# An antibody Fv against a DUF3221 domain-containing protein from Ignatzschineria

Target, the DUF3221 domain-containing protein: MKKLMLIGSTLLLLAGCATGLEDGLGSYSGKGKVVSIVMNEEGNSEIDVETADKKHIPVIVSGEATVYPGQEVSIKRNSRGFGSVTAL

Starting Fv: VH: QVQLQQSGPRLVRPSQTLSLTCAISGDSITRSSLFWSWIRQSPSRGLEWLGRTRYLGGWYNYYAVSVKSRITVNPDTSRNQFTLQLNSVTPEDTALYYCARSYSGIENDDYFDYWGQGTLVTVSS VL: QSALTQPASVSGSPGQSITISCTGTSSDVEDLDSVSWYQQHPDKAPKVLLYDVSKRASGVSSRFSGSKSGNTASLTISGLQAEDQADYHCSSVTDSGLFVFGGGTKLTVL

Modelled complex:
């Protein structure tokens, strides 16, 4: 196994430590289960969604959330963290 | 009542690291719809956005392609401030440096509404 | 090369209307969906005038208006006044959340 693959996380840090792809939130579309919902100071909902592979996807949606913790959802999120969370 | 107060050295030698600090009053660096940027201005290049940091369940950084190999923007929650570090500077990095706040909303609202006072940084031997 | 192109200078007389253009020159900014405009007087930081193409920032006179057609955004200043003499910058955001600025336009009020 190459040193490159063994230190894939480290290589991503080295190879991507100055790239925009590694630094920002990426656009995301996928499915998961709602873990938490918090209303922010702007009156929007910050929703944390856990994917099947146990990653956490933060999303800001407009206004009050229309989903509940534990609910299976579909997510669309832009690179700035804004999007929609829709019940499946 | 939001104020961005800049500090840092005004003369940096080539190959060294340029470091600037932006202290925030009247606001919180952890507000998730706010982004905290560094922007520079020179006669030859005009305004140039360098990068920004933001908090949303963690810290995320966005860097301009032109400087991404040399730049780091570090938030400091305990001091409510953020820093610019620009490595391996050359005379081409001589510029007036600003920090700035931007708001981002659902409907794109990406603009810089508060700016620091500016710091003229000269890179010279 | 800048991804946003502005004329280097424009001029007008008091009371006239003038327009400053901002043209996207790369695929990342050719739609100009999030264009903002800044006024900068000498020795001062830029001040936002417009955002999202045509929305005025708080406290900005209705003499400032914005529009977009194709890959060109425009700032129009009507009823030109001496205090409008300044540099004007356009800015846009890419799909990956990066900002770009135009080269700036110096407005001279004759």
């Amino acid at each position: 196994m190459k040193k490159l693959m063994l230190i894939g996380s480290t290589l991503l840090l080295l190879a991507g430590c100055a790239t925009g792809l590694e630094d920002g939130l990426g656009s995301y579309s996928g499915k998961g289960k709602v873990v938490s919902i918090v209303m922010n100071e702007e009156g929007n909902s910050e929703i944390d969604v856990e994917t099947a592979d146990k990653k956490h996807i933060p999303v800001i949606v407009s206004g009050e959330a229309t989903v509940y913790p534990g609910q299976e959802v579909s997510i669309k999120r832009n690179s700035r963290g804004f999007g929609s969370v829709t019940a499946l | 009542q939001v104020q961005l107060q800049q500090s840092g050295p005004r003369l940096v030698r080539p190959s060294q690291t340029l470091s600037l600090t932006c202290a925030i009053s009247g606001d919180s660096i952890t507000r998730s719809s706010l982004f905290w940027s560094w922007i520079r201005q020179s006669p030859s290049r005009g305004l140039e956005w360098l990068g920004r940091t933001r908090y949303l369940g963690g810290w995320y950084n966005y860097y301009a392609v032109s400087v991404k190999s040399r730049i780091t923007v570090n938030p400091d929650t305990s001091r409510n401030q953020f820093t610019l570090q620009l490595n391996s500077v050359t005379p081409e990095d001589t510029a007036l440096y600003y920090c700035a706040r931007s708001y981002s909303g659902i409907e794109n609202d990406d603009y810089f509404d508060y700016w620091g006072q500016g710091t003229l940084v000269t890179v010279s031997s | 090369q800048s991804a946003l192109t502005q004329p280097a200078s424009v001029s007008g007389s008091p009371g006239q209307s003038i327009t400053i253009s901002c043209t996207g020159t790369s695929s990342d900014v050719e739609d100009l969906d999030s264009v903002s405009w800044y006024q900068q007087h000498p020795d001062k930081a830029p001040k936002v005038l417009l955002y999202d193409v045509s929305k005025r920032a708080s406290g900005v006179s209705s003499r400032f208006s914005g529009s977009k057609s194709g890959n060109t955004a425009s700032l129009t200043i009507s009823g030109l006044q001496a205090e409008d003499q300044a540099d004007y910058h356009c800015s846009s955001v890419t799909d990956s959340g990066l900002f770009v600025f135009g080269g700036g336009t110096k407005l001279t009020v004759l």

The site combines strands and loops of the target. One loop runs from G20 to L25, another carries the acidic E41 and E42, and a third presents S79 and R80, with F82 just beyond. Strand residues E46, P58 and I60 add a partly nonpolar surface.

Antibody residues are labelled heavy or light and numbered sequentially along each chain. All structures and effects described here come from computational prediction, not measurement. Each variant is built on and compared with the baseline, the best design up to that point.

## 1. Heavy R54L/light S96N

Heavy R54L/light S96N is predicted to destabilize the complex strongly and is discarded. In the baseline, heavy R54 of CDR-H2 hydrogen-bonds to the backbone of target R80, while light S96 only grazes target S79. Leucine has no side-chain donor to keep that bond, a plausible cost, but the variant cannot be placed reliably and the two changes cannot be separated.

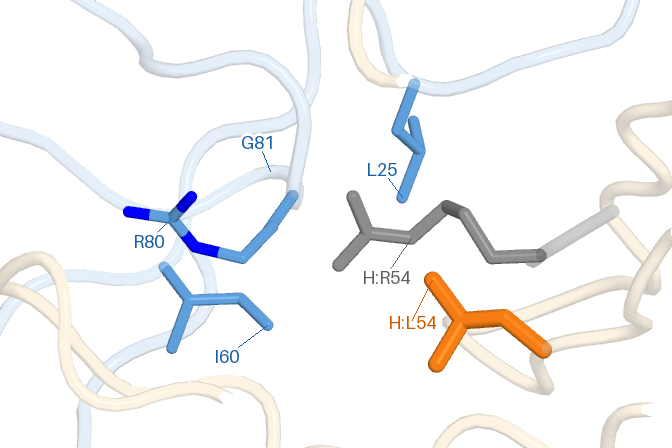
Heavy R54L, with the old side chain in gray, the new one in orange and target L25, I60, R80 and G81 in blue. Each close-up shows one of several predicted models, with close polar atoms joined by dashes; a bond that most other predictions lack is treated as absent in the text.

## 2. Heavy R54K/N61D

The prediction for heavy R54K/N61D is a less stable complex, so the baseline stands. Lysine keeps the positive charge but rests against target L25 instead of bonding to the target R80 backbone. Heavy D61 loses the asparagine's main-chain bond with target G24 and sits near target D23, which may repel it. The antibody shifts, and heavy Y62 and light D95 release target S79.

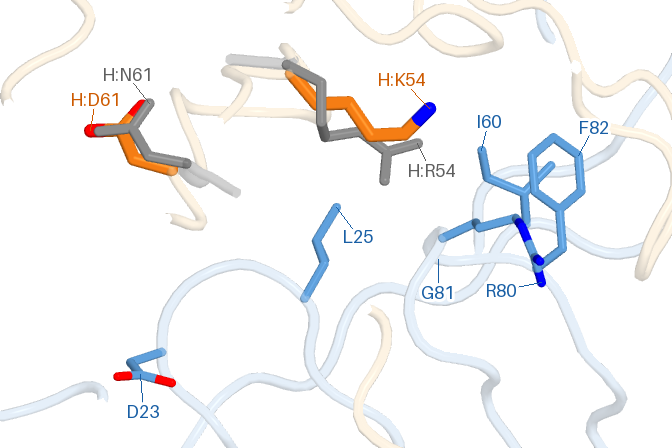
Heavy R54K/N61D with target D23, L25, I60, R80, G81 and F82.

## 3. Heavy F35M

Heavy F35M, in CDR-H1, is predicted to destabilize the complex and is not kept. The phenylalanine lies against target R80, whereas methionine hardly reaches it. Hydrogen bonds from heavy Y62, light D95 and light G97 to target S79 also disappear. A flat aromatic ring probably supports the arginine, and with it the surrounding loop, better than a flexible chain does.

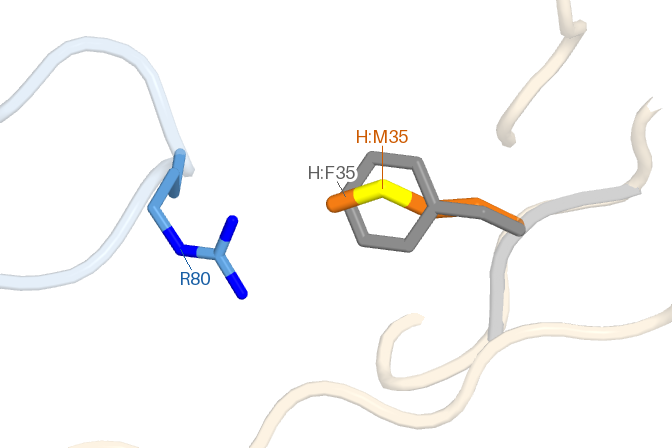
Heavy F35M beside target R80, with the old binder laid onto the new pose.

## 4. Heavy F35D/N61Y

Heavy F35D/N61Y brings a large predicted loss of stability and is dropped. It replaces the ring beside target R80 with a small acid and puts a bulky ring where the heavy-chain backbone meets target G24. Aspartate could in principle pair with arginine, but no dependable arrangement emerges to show this. Losing the phenylalanine may matter, as in variant 3.

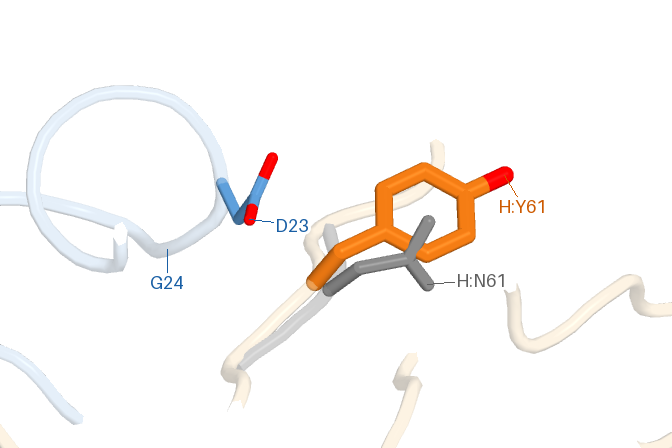
Heavy N61Y near target D23 and G24, with the variant laid onto the earlier design's pose.

## 5. Heavy S32M/R52G

With heavy S32M/R52G, the modelled complex is greatly destabilized, and the baseline is retained. Heavy S32 originally hydrogen-bonds to target E46, and heavy R52 lies at the fringe of target R80. Methionine cannot replace the hydroxyl, while glycine removes a long side chain and may loosen CDR-H2. The new binding geometry is too uncertain to test either explanation.

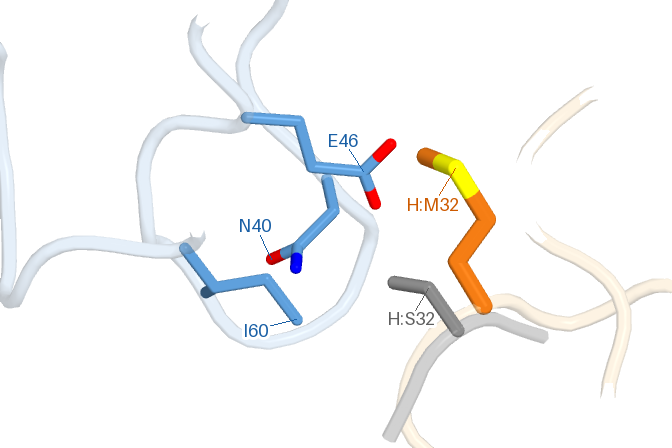
Heavy S32M with target N40, E46 and I60, the variant superimposed on the earlier design's pose.

## 6. Light D95S

Light D95S leaves predicted stability essentially unchanged and is not adopted. The CDR-L3 aspartate bonds to target S79 through its backbone, and the serine makes no persistent target contact. Neither that bond nor the acidic side chain appears essential.

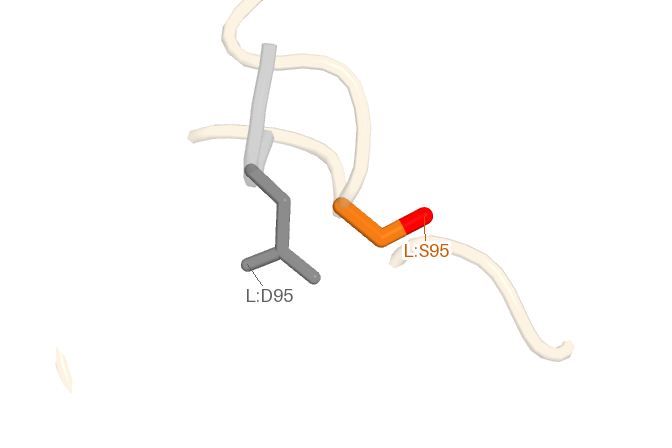
Light D95S, with the old binder laid onto the new pose and no target residue close enough to draw.

## 7. Heavy R31N

The single change heavy R31N is predicted to destabilize the complex severely, so the arginine stays. In the baseline, this CDR-H1 residue forms a salt bridge with target E42. Asparagine is shorter and neutral, and the variant finds no well-defined position on the target. Charge and reach toward the acidic loop both seem likely to matter.

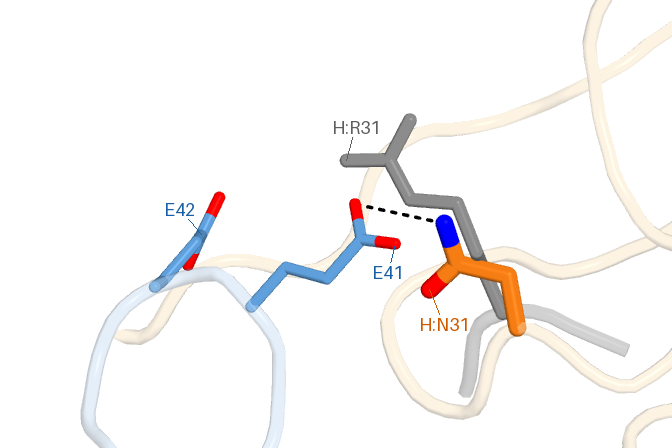
Heavy R31N with target E41 and E42.

## 8. Heavy G105L

Heavy G105L lowers the predicted stability of the complex and is set aside. This CDR-H3 glycine skims target F82, and leucine, despite its size, makes only marginal contact with target N44 and F82. Meanwhile heavy I106 leaves target S62, and heavy Y62 and light D95 lose their bonds to target S79. The added bulk apparently disturbs the fit without finding a pocket.

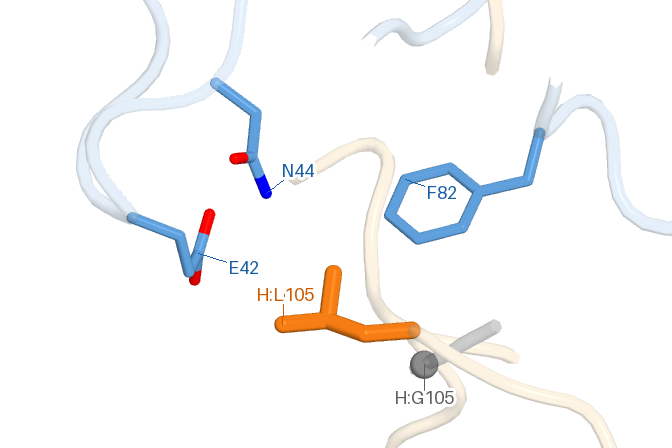
Heavy G105L with target E42, N44 and F82.

## 9. Heavy N61R/F112L

Heavy N61R/F112L is predicted to stabilize the complex and becomes the baseline. Heavy R61 keeps the main-chain bond with target G24, adds another with target E22, leans on target L21 and forms a salt bridge with target D23. Heavy Y62 now engages target L25, although the bonds to target S79 lapse and heavy R54 approaches the like-charged target R77.

Arginine suits this acidic loop, while heavy position 112 has no lasting target contact before or after. An indirect effect of the leucine on CDR-H3 remains possible, so the gain belongs to the pair.

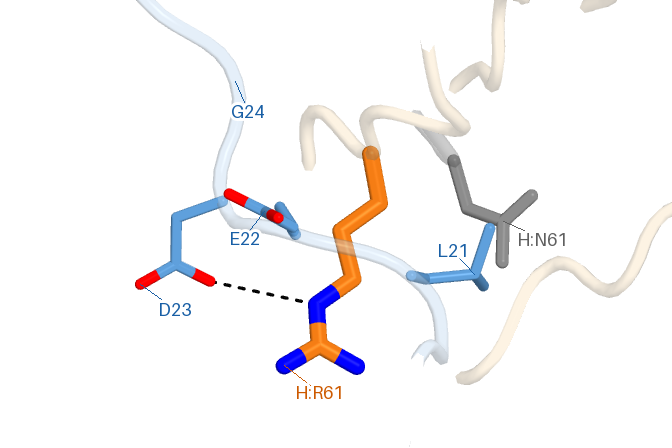
Heavy N61R with target L21, E22, D23 and G24.

## 10. Heavy I106S

Predicted stability rises with heavy I106S, which is carried forward. Isoleucine sits against target S62 and F82, whereas serine only brushes target R80 and F82, so local contacts do not explain the gain. Elsewhere, heavy S33 settles against target E42, heavy Y62 regains its bond to target S79, and heavy R54 moves away from target R77, though heavy R52 nears target R80. The smaller residue may allow a better overall fit.

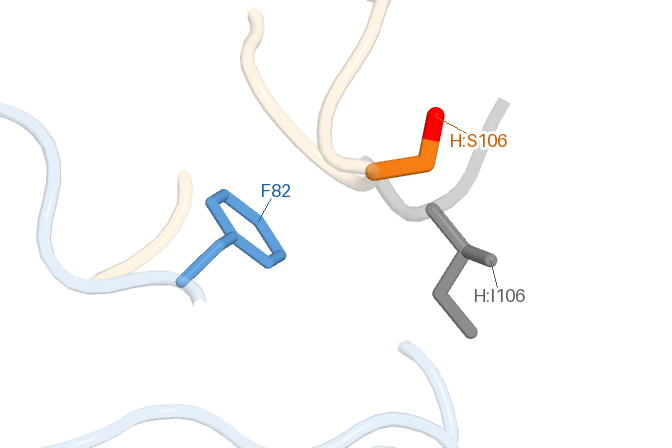
Heavy I106S beside target F82, with the old binder laid onto the new pose.

## 11. Heavy S33D/W59H

Heavy S33D/W59H sharply destabilizes the modelled complex and is rejected. Heavy S33 donates a hydrogen bond to target E42; aspartate stays close but sets one negative charge against another. Heavy H59 makes closer contact with target L21 than tryptophan does and gains a main-chain bond with target E22. Repulsion plausibly outweighs these additions, although neither change is tested alone.

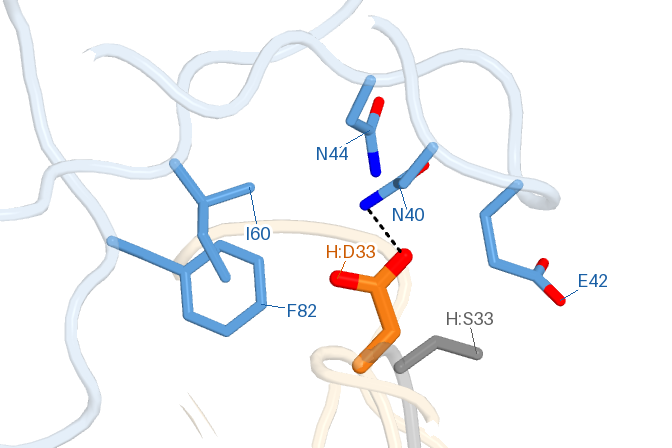
Heavy S33D with target N40, E42, N44, I60 and F82.

## 12. Light V93Y

Light V93Y is expected to destabilize the complex, and the baseline holds. Valine scarcely meets target R80, while tyrosine lies against it and forms a hydrogen bond. The close approach of heavy R52 to that arginine also disappears. These contacts look favorable and do not account for the result.

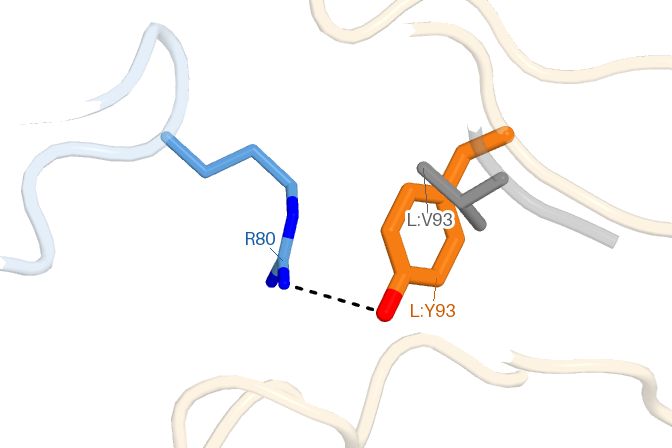
Light V93Y with target R80.

## 13. Heavy S32H/Y60L

For heavy S32H/Y60L, the predicted destabilization is large, and neither change is kept. Histidine preserves the bond to target E46 and adds contact with target P58. Leucine, however, meets target G26 instead of covering target G24 and L25 as the tyrosine does. The antibody shifts, gaining bonds to target N40, R77 and N78 but losing the hold of heavy R31 and S33 on target E42. That loss may be decisive, consistent with variant 7.

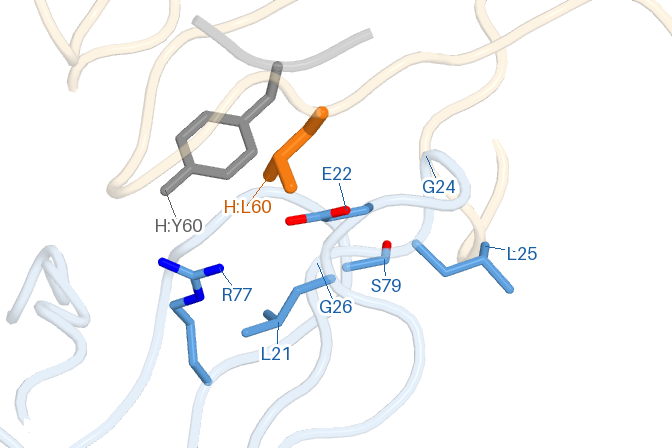
Heavy Y60L with target L21, E22, G24, L25, G26, R77 and S79.

## 14. Heavy R52Y

Heavy R52Y is predicted to destabilize the complex strongly and is not retained. Tyrosine removes a positive charge next to target R80, seemingly a relief, but makes little contact itself. Backbone bonds from heavy G105 to target N44 and from heavy D109 to target R80 are lost. Heavy R52 may therefore help position CDR-H3, which would also fit variant 5.

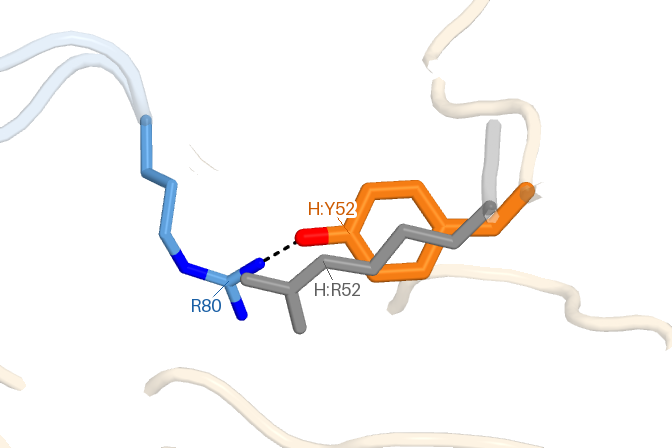
Heavy R52Y with target R80.

## 15. Heavy R61N/G105P

Heavy R61N/G105P stabilizes the complex in the prediction and forms the new baseline. The restored asparagine gives up the salt bridge with target D23 but keeps the main-chain bond with target G24. Proline retains the backbone bond to target N44 and adds contact with target E42. Its compact ring may hold CDR-H3 in a useful shape, as the leucine of variant 8 perhaps cannot, but its contribution is not isolated.

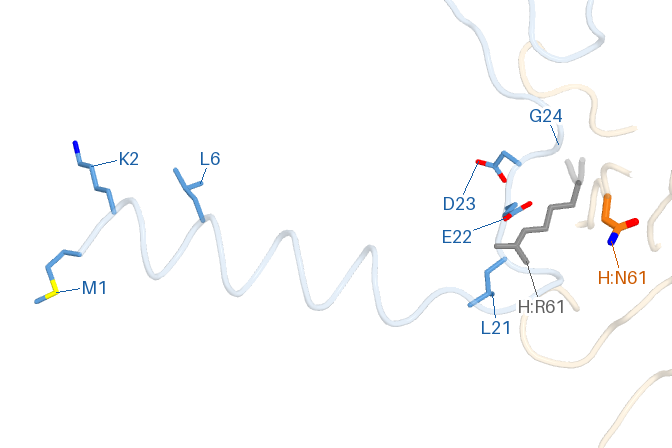
Heavy R61N with nearby target residues, including L21, E22, D23 and G24.

## 16. Heavy L56Y/P105N

Heavy L56Y/P105N gives a far less stable predicted complex, leaving the baseline in place. Heavy L56 fits against target E46, P58 and I60. Tyrosine keeps the latter two, trades target E46 for L25 and bonds to the target V59 backbone. Heavy N105 adds a bond to target N44 but loses contact with target E42, and heavy R31 loses its salt bridge with target E41. The extra hydrogen bonds apparently do not repay the altered fit or the lost rigidity.

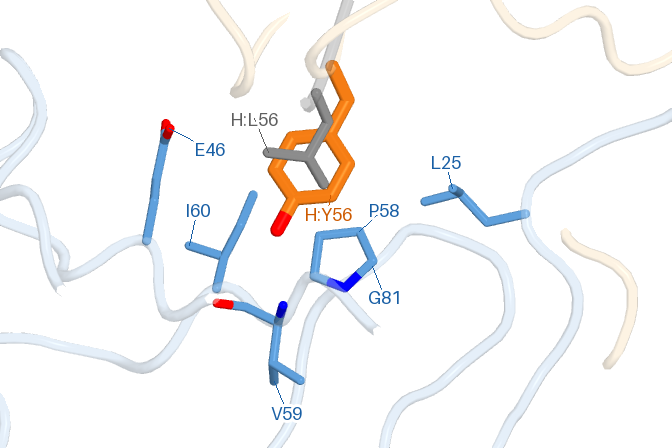
Heavy L56Y with target L25, E46, P58, V59, I60 and G81.

## The resulting design and what the target favors

The best design is variant 15, which differs from the start by heavy G105P/I106S/F112L. Its complex is predicted to be far more stable than the starting one, and its interface is modelled with confidence.

Final Fv: VH: QVQLQQSGPRLVRPSQTLSLTCAISGDSITRSSLFWSWIRQSPSRGLEWLGRTRYLGGWYNYYAVSVKSRITVNPDTSRNQFTLQLNSVTPEDTALYYCARSYSPSENDDYLDYWGQGTLVTVSS VL: QSALTQPASVSGSPGQSITISCTGTSSDVEDLDSVSWYQQHPDKAPKVLLYDVSKRASGVSSRFSGSKSGNTASLTISGLQAEDQADYHCSSVTDSGLFVFGGGTKLTVL

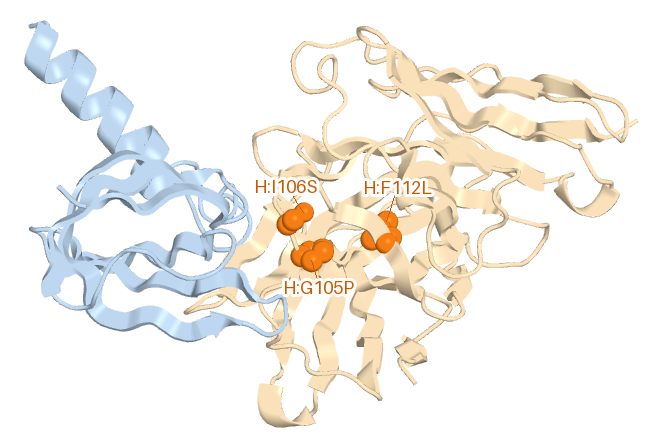
The whole final complex, with the target in pale blue, the binder in pale orange and side chains that differ from the start as orange spheres.

At the acidic patch of target E41, E42 and E46, the predictions favor a long positive side chain at heavy 31 and small hydrogen-bond donors at heavy 32 and 33. Heavy Y103 and P105 also contact target E42. Nearby, the moderately sized, nonpolar heavy L56 covers target P58 and I60.

Around target R80, they favor an aromatic ring at heavy 35 and arginine at heavy 52, despite its like charge. Heavy R54 bonds to the target backbone there, and heavy D110, never varied, supplies a salt bridge. Heavy Y62 and the CDR-L3 backbone hold target S79. At target G24 and L25, the interface uses the rings of heavy Y60 and Y62 and the backbone of heavy 61, where asparagine and arginine both serve. In CDR-H3, serine is preferred to isoleucine at heavy 106, and proline is well accommodated at heavy 105.

The predictions argue against removing the arginine at heavy 31 or 52, placing an acid beside target E42, or adding large side chains at heavy 105 or light 93. Preferences drawn only from paired changes, including those at heavy 32, 33, 54, 56, 60 and 61, are less certain. Overall, they favor preserving the fit around target E42 and R80 over adding local contacts.